# Designing a nanobody against a PqqD family peptide chaperone

The surface this nanobody covers is mostly helical, with a strand region alongside, and it mixes hydrophobic side chains with polar and charged ones. It belongs to an HPr-rel-A system PqqD family peptide chaperone from Undibacterium.

Target sequence: MSHIIKKNPPLSPLWSLASPAQLCIRVWEDDETAVVYDARSGDTHLIEPLGLAILSLLRDEPHNIASINLQLTSLYAPEDHVSIFDLIPTVLRDMHDVGLIVEIPA

Starting nanobody: QVKLEESGGGLVQAGGSLRLSCAASGSTSGILDTGWFRQAPGKEREFVADISSFGSSTYYADSVKGRFTIYRDNYKNTVYLQMNSLKPEDTAVYYCNALQIQEFKNYWGQGTQVTVSS

The two are predicted to dock like this:
Amino acid sequence: MSHIIKKNPPLSPLWSLASPAQLCIRVWEDDETAVVYDARSGDTHLIEPLGLAILSLLRDEPHNIASINLQLTSLYAPEDHVSIFDLIPTVLRDMHDVGLIVEIPA
Amino acid sequence: QVKLEESGGGLVQAGGSLRLSCAASGSTSGILDTGWFRQAPGKEREFVADISSFGSSTYYADSVKGRFTIYRDNYKNTVYLQMNSLKPEDTAVYYCNALQIQEFKNYWGQGTQVTVSS
Repeated sequence: MSHIIKKNPPLSPLWSLASPAQLCIRVWEDDETAVVYDARSGDTHLIEPLGLAILSLLRDEPHNIASINLQLTSLYAPEDHVSIFDLIPTVLRDMHDVGLIVEIPA
Repeated sequence: QVKLEESGGGLVQAGGSLRLSCAASGSTSGILDTGWFRQAPGKEREFVADISSFGSSTYYADSVKGRFTIYRDNYKNTVYLQMNSLKPEDTAVYYCNALQIQEFKNYWGQGTQVTVSS
């Protein structure tokens, strides 16, 4: 009877690419345009720079928001950290809504 | 500013091997992923392979999977494409590509010609 000792759920969920073998970061446009994903559906998505950094990180393994924040510190100047990290939940939601990423139970 | 310099192209017989190199210089902090595209005469540029900046995760186009291997040397800021079991269909100009996320700008090398004769 394992259900009698149910603690709080894990902290934040892990995020993962929806289909790592079939999602490629090989989008291409002119030097001044956003990178676009080639999803399994053949759909093309405009992805903001922060989203691209997150997707690149998730190519290696799932992460929760705390570990995403930690890993991305090296890509941004310290004065930008607060504003960038405040955006991460919205960027994750947007990418989840279009099917690029999924939540995995921690 | 980032500068990408490809090398290692050339003429090789079918079944042979080549290793392409892409050396990055300039503001290389903030380069996200580095990869290779190719363009054959009269065809659109197509993705070949890339490698993530956060680890060693690699992705390959189906047409090269099992024959090509991408890897990097972070000390040299260089990404390599080992191409084995080459086929005439692999004949193309190969371009290195990197996205610099802080500038939000894609950089391309000038390309290196790979020609596979039968």

All structures here are predictions, and every change in binding is a model's judgment of them, not a measurement. Numbering runs sequentially along each chain rather than following an antibody scheme. Mutations are always in the binder, and each trial is compared with the working design, the best so far.

## Trial 1: What does L32D do?

In CDR1, binder L32 rests against target L52, A53 and S56.

Result: The variant is predicted to bind much more weakly, and no reliable pose emerges. A charged carboxylate is probably costly to bury on this largely nonpolar helical patch.

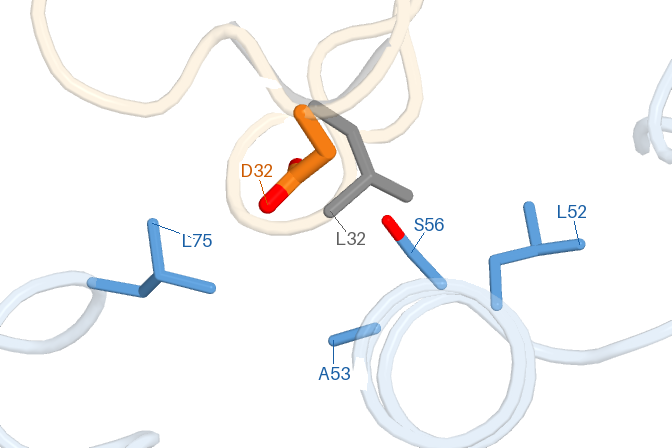
L32D, laid onto the earlier pose, near target L52, A53, S56 and L75, with the old side chain gray, the new one orange and target residues blue. Only one of the repeated predictions is pictured each time, with dashes for its possible hydrogen bonds; only those that persist from model to model count as bonds in the text.

## Trial 2: How do L32I and G55F fare together?

Binder L32 touches the same patch, while the backbone of G55 in CDR2 hydrogen-bonds to target D60.

Result: The pair underperforms in silico, and its placement is uncertain. Isoleucine's different branching or the added ring might disturb the fit.

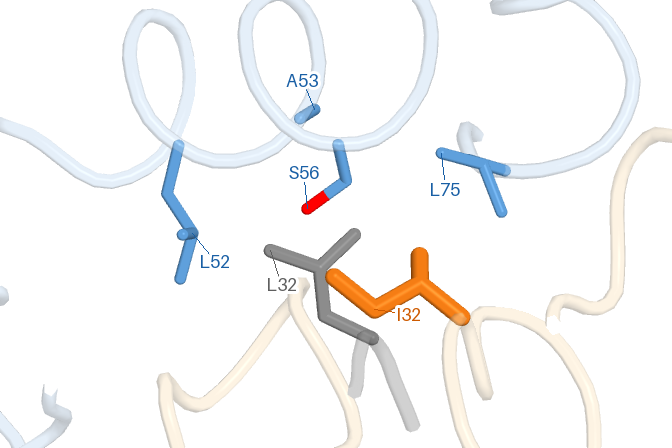
L32I beside target L52, A53, S56 and L75.

## Trial 3: What follows from D33F, F54I and N106S?

Binder D33 (CDR1) hydrogen-bonds to target S56 and forms a salt bridge with target R59. Binder F54 (CDR2) lies against target S56, L57, L72 and L75, and binder N106 (CDR3) grazes target W28 and D31.

Result: This combination is predicted to bind more tightly and becomes the working design. Binder F33 packs against target L52, S56 and R59, binder I54 keeps target L57 and L75, and binder S106 has no lasting partner. Several CDR2 hydrogen bonds to target D60 disappear, while CDR3 reaches target Y76 and binder W108 meets target E29. Nonpolar packing may outweigh the lost polar bonds, though no single mutation can be credited.

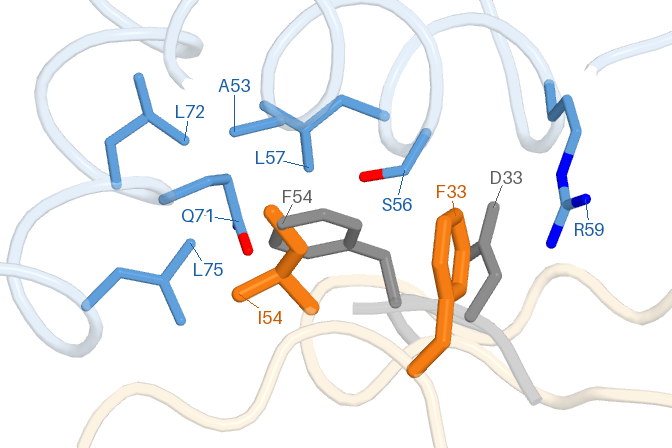
F54I and D33F among target S56, L57, R59, L72 and L75.

## Trial 4: What happens with I54R, L99Y and I101F?

Binder I54 touches target L57 and L75. In CDR3, L99 meets target V27, and I101 meets target P49, L52 and L75.

Result: The variant is far inferior by the score, with no dependable pose. A charge among leucines or crowding by the larger rings could be responsible.

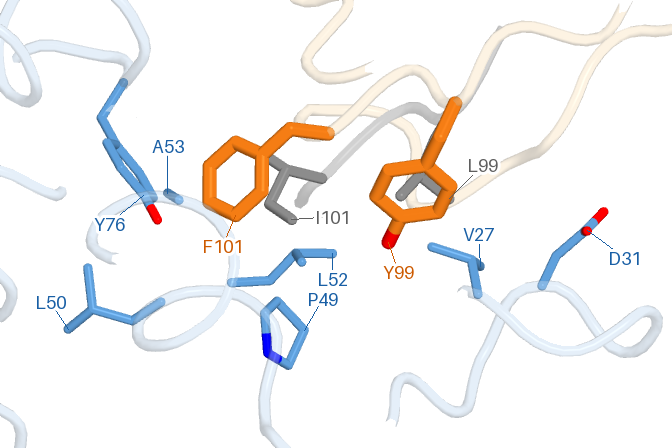
I101F and L99Y near target V27, P49, L52 and A53.

## Trial 5: What do L99Y and K105F do?

Binder L99 sits against target V27, while K105, also in CDR3, makes no consistent contact.

Result: A much weaker binder is expected, and the model cannot settle on a pose. L99Y is a suspect because it recurs from trial 4, but it is never tested alone.

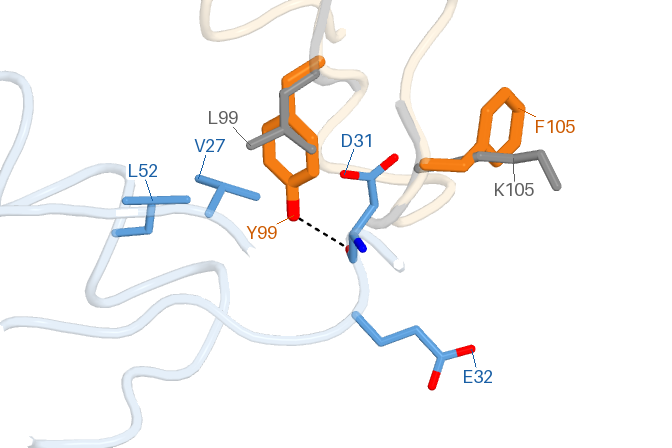
L99Y and K105F near target V27, D31, E32 and L52.

## Trial 6: How do L99F and Q102H fare?

Binder L99 contacts target V27. Binder Q102 (CDR3) hydrogen-bonds to the backbone of target L75 and leans on target Y76.

Result: The pair outperforms the working design in silico and replaces it. Binder H102 preserves both interactions, and F99 touches target V27 and E29. Binder F104 shifts from target P49 and L52 toward V27 and E29, and the backbone of binder S106 bonds to target E29. CDR3 may sit better on the strand region, through either mutation. Since phenylalanine fits at 99, tyrosine's hydroxyl may have been a liability earlier.

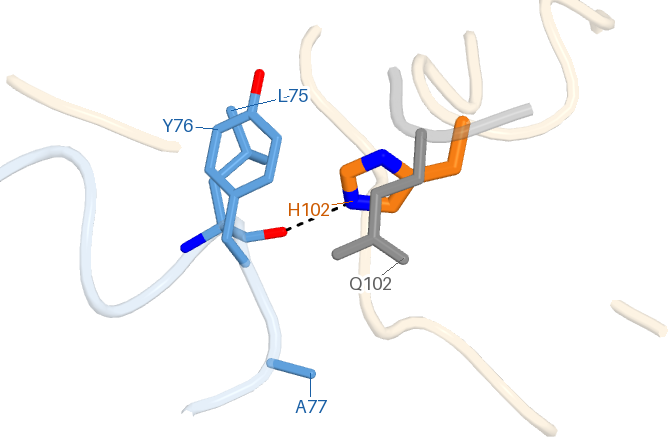
Q102H beside target L75, Y76 and A77.

## Trial 7: What does I101V do?

Binder I101 now packs against target P49 and A53.

Result: Predicted binding is weaker. Valine keeps target P49 but loses A53, and new contacts elsewhere do not compensate. Being one carbon shorter, it probably leaves this spot underfilled.

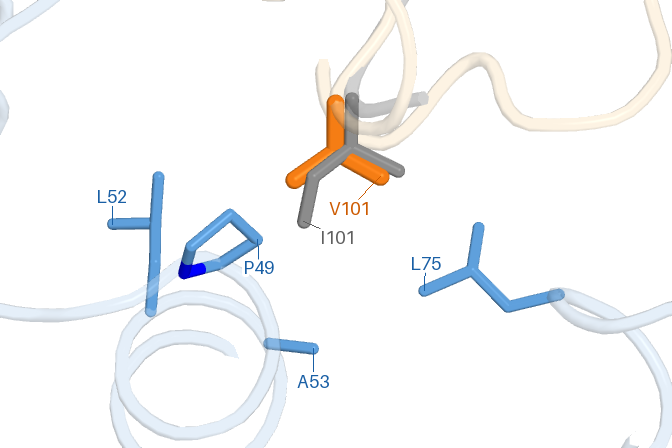
I101V near target P49, L52, A53 and L75.

## Trial 8: What follows from F104H and S106N?

In CDR3, binder F104 spans target V27, E29, E32, T33 and A34. Binder S106 hydrogen-bonds to target E29 through backbone and side chain.

Result: The variant underperforms badly in silico and lacks a trustworthy pose. The smaller, more polar ring may pack poorly, or asparagine may upset the bonds to target E29.

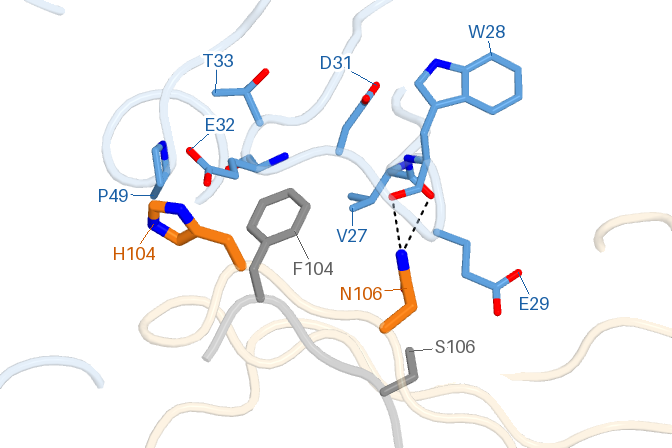
F104H and S106N near target V27, E29, E32 and T33.

## Trial 9: What happens with F33I?

Binder F33 lies against target L52 and S56.

Result: Predicted binding is essentially unchanged, and the working design keeps F33. Isoleucine only brushes target S56, but binder F99 picks up target L52 and binder F104 regains target P49. The ring seems dispensable, perhaps because other residues compensate.

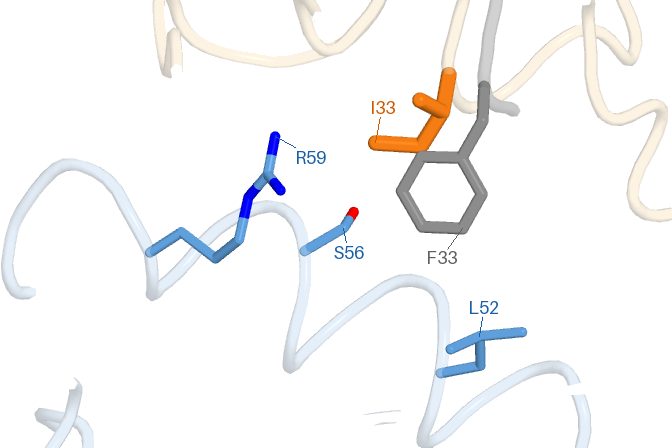
F33I beside target L52, S56 and R59.

## Trial 10: What does S57G do?

Binder S57 (CDR2) hydrogen-bonds to target R59 and the backbone of target S56, and packs against target R59 and D60.

Result: The variant is superior by the score and is carried forward. Glycine bonds to target R59 through its backbone. Binder S52 gains packing and a backbone-directed hydrogen bond at target S56, and binder F33 regains target R59. Removing the side chain may let CDR2 settle closer to the helix.

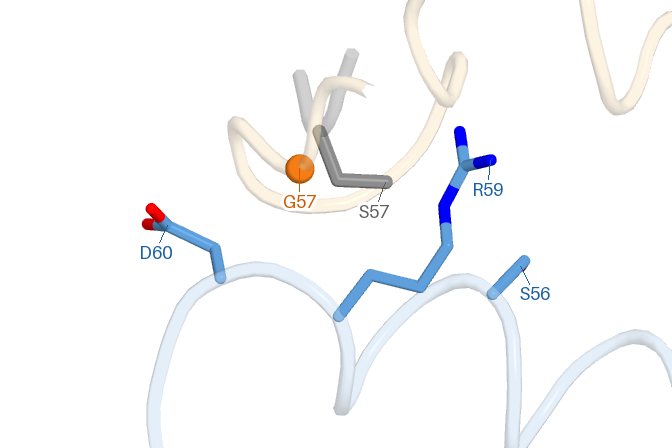
S57G near target S56, R59 and D60.

## Trial 11: How do G30K, D50P and S106A fare?

Binder G30 (CDR1) skims target L75, binder D50 (CDR2) forms a salt bridge with target R59, and binder S106 bonds to target E29.

Result: Binding is predicted to be far weaker, with no credible pose. Proline cannot make the salt bridge and alanine lacks serine's hydroxyl, so either could matter, as could the added lysine.

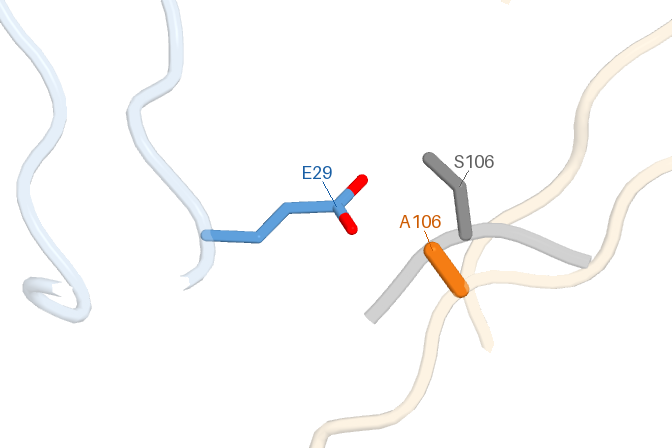
S106A, laid onto the earlier pose, beside target E29.

## Trial 12: What follows from G55A?

Binder G55 makes only glancing contact with target L57 and Q71.

Result: This is expected to be a much weaker binder. Alanine still grazes target L57, but binder S52 loses its hold on target S56 and R59. The loop probably needs glycine's small size or backbone freedom, which would also fit trial 2.

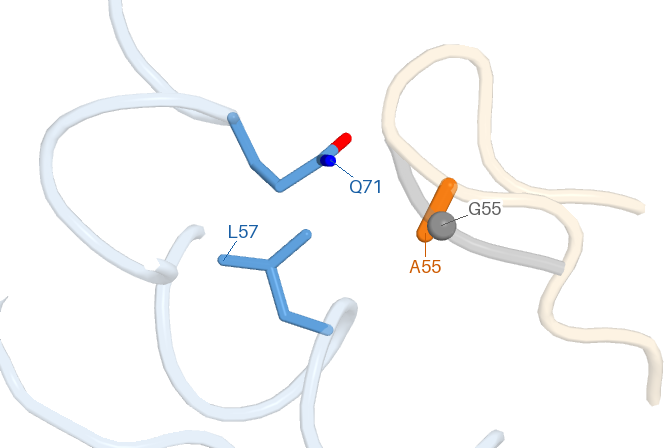
G55A near target L57 and Q71.

## Trial 13: What happens with I31T, I54Y and S56Y?

Binder I31 (CDR1) brushes target L75, binder I54 packs against target L57 and L75, and binder S56 (CDR2) just reaches target D60.

Result: The variant is greatly inferior by the score, and its pose is unresolved. Two tyrosines may crowd CDR2, although the starting design accommodated a ring at 54, so the cause is unclear.

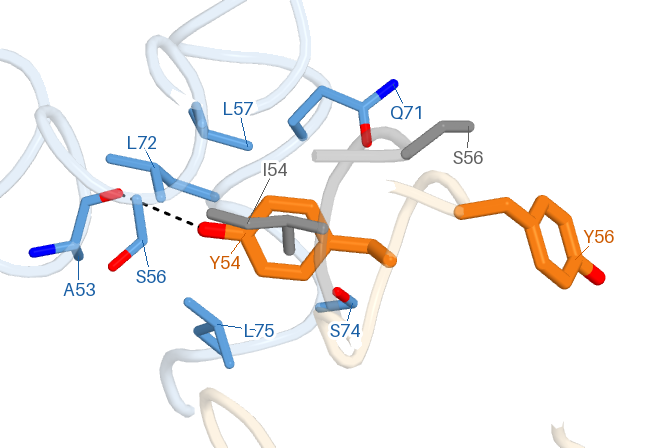
I54Y and S56Y near target S56, L57, Q71, L72 and L75.

## Trial 14: What does I51T do?

Binder I51 (CDR2) has only marginal contact with target R59.

Result: The variant is predicted to bind more weakly. Threonine is equally peripheral, and binder S56 gains a hydrogen bond to target D60. However, binder S52 releases target S56, and binder G57 loses its bond to target R59. Isoleucine likely supports the loop's shape from within.

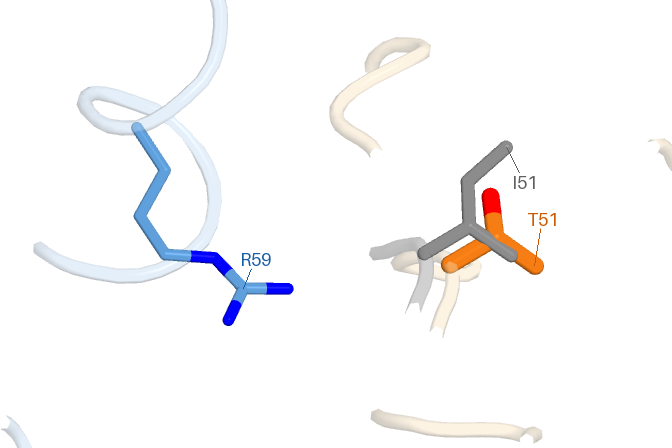
I51T beside target R59.

## Trial 15: How do Y59W and F104W fare?

Binder Y59 (CDR2) lightly touches target R59, and binder F104 covers target V27, E29, E32, T33, A34 and P49.

Result: The pair underperforms in silico. Binder W104 adds target L52 and a hydrogen bond to the backbone of target W28, while binder W59 stays at the fringe. The bond from binder G57 to target R59 is lost, as is binder I101's contact with target A53. Either larger ring may displace its neighbors.

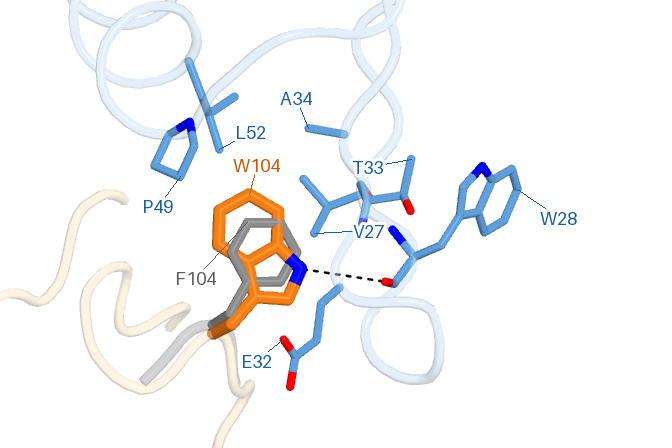
F104W among target V27, W28, A34, P49 and L52.

## Trial 16: What follows from L32I, S56G and F99D?

Binder L32 contacts target L52, A53 and S56, binder S56 grazes target D60, and binder F99 rests on target V27 and L52.

Result: A far weaker binder is expected. Binder I32 and D99 both lose target L52, G56 remains peripheral, and binder F104 and S106 lose contacts with target E29. Aspartate plausibly suits neither the nonpolar site nor the nearby glutamate, though its effect is not isolated.

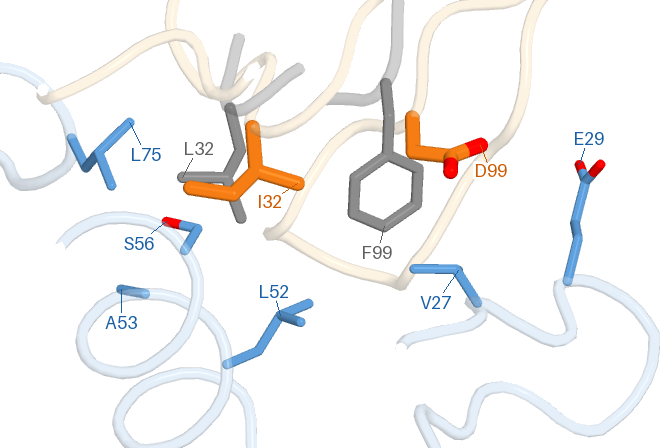
L32I and F99D near target V27, E29, L52, A53 and S56.

## What this target wants from a binder

The best design comes from trial 10 and carries D33F, F54I, S57G, L99F, Q102H and N106S. It is predicted to bind much more tightly than the start, with moderate confidence in the modelled interface.

Final sequence: QVKLEESGGGLVQAGGSLRLSCAASGSTSGILFTGWFRQAPGKEREFVADISSIGSGTYYADSVKGRFTIYRDNYKNTVYLQMNSLKPEDTAVYYCNAFQIHEFKSYWGQGTQVTVSS

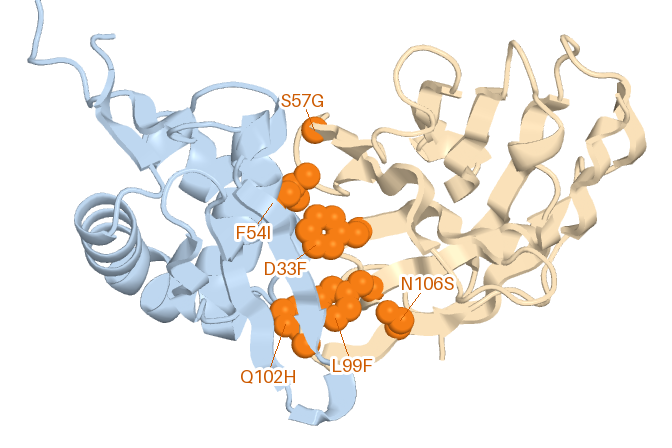
The final complex, with the target pale blue, the binder pale orange and side chains that differ from the start as orange spheres.

The predictions favor hydrophobic side chains on the target's helical face: binder L32 on target L52 and A53, binder I54 on target L57 and L75, and binder I101 on target P49 and A53. Binder position 33 accepts phenylalanine or isoleucine. Binder F99 and F104 cover the strand region around target V27.

Polar contacts complete the modelled interface. Binder D50, S52 and G57 hold target R59, binder H102 bonds to the backbone of target L75, and binder S106 pairs with target E29. Glycines at binder 55 and 57, together with I51, appear to keep CDR2 seated.

The predictions disfavor a charge at binder 32, a side chain at 55, threonine at 51 and shortening 101 to valine. Charges at 54 or 99, tyrosine at 99, and histidine or tryptophan at 104 also look unfavorable, though these appear only alongside other mutations.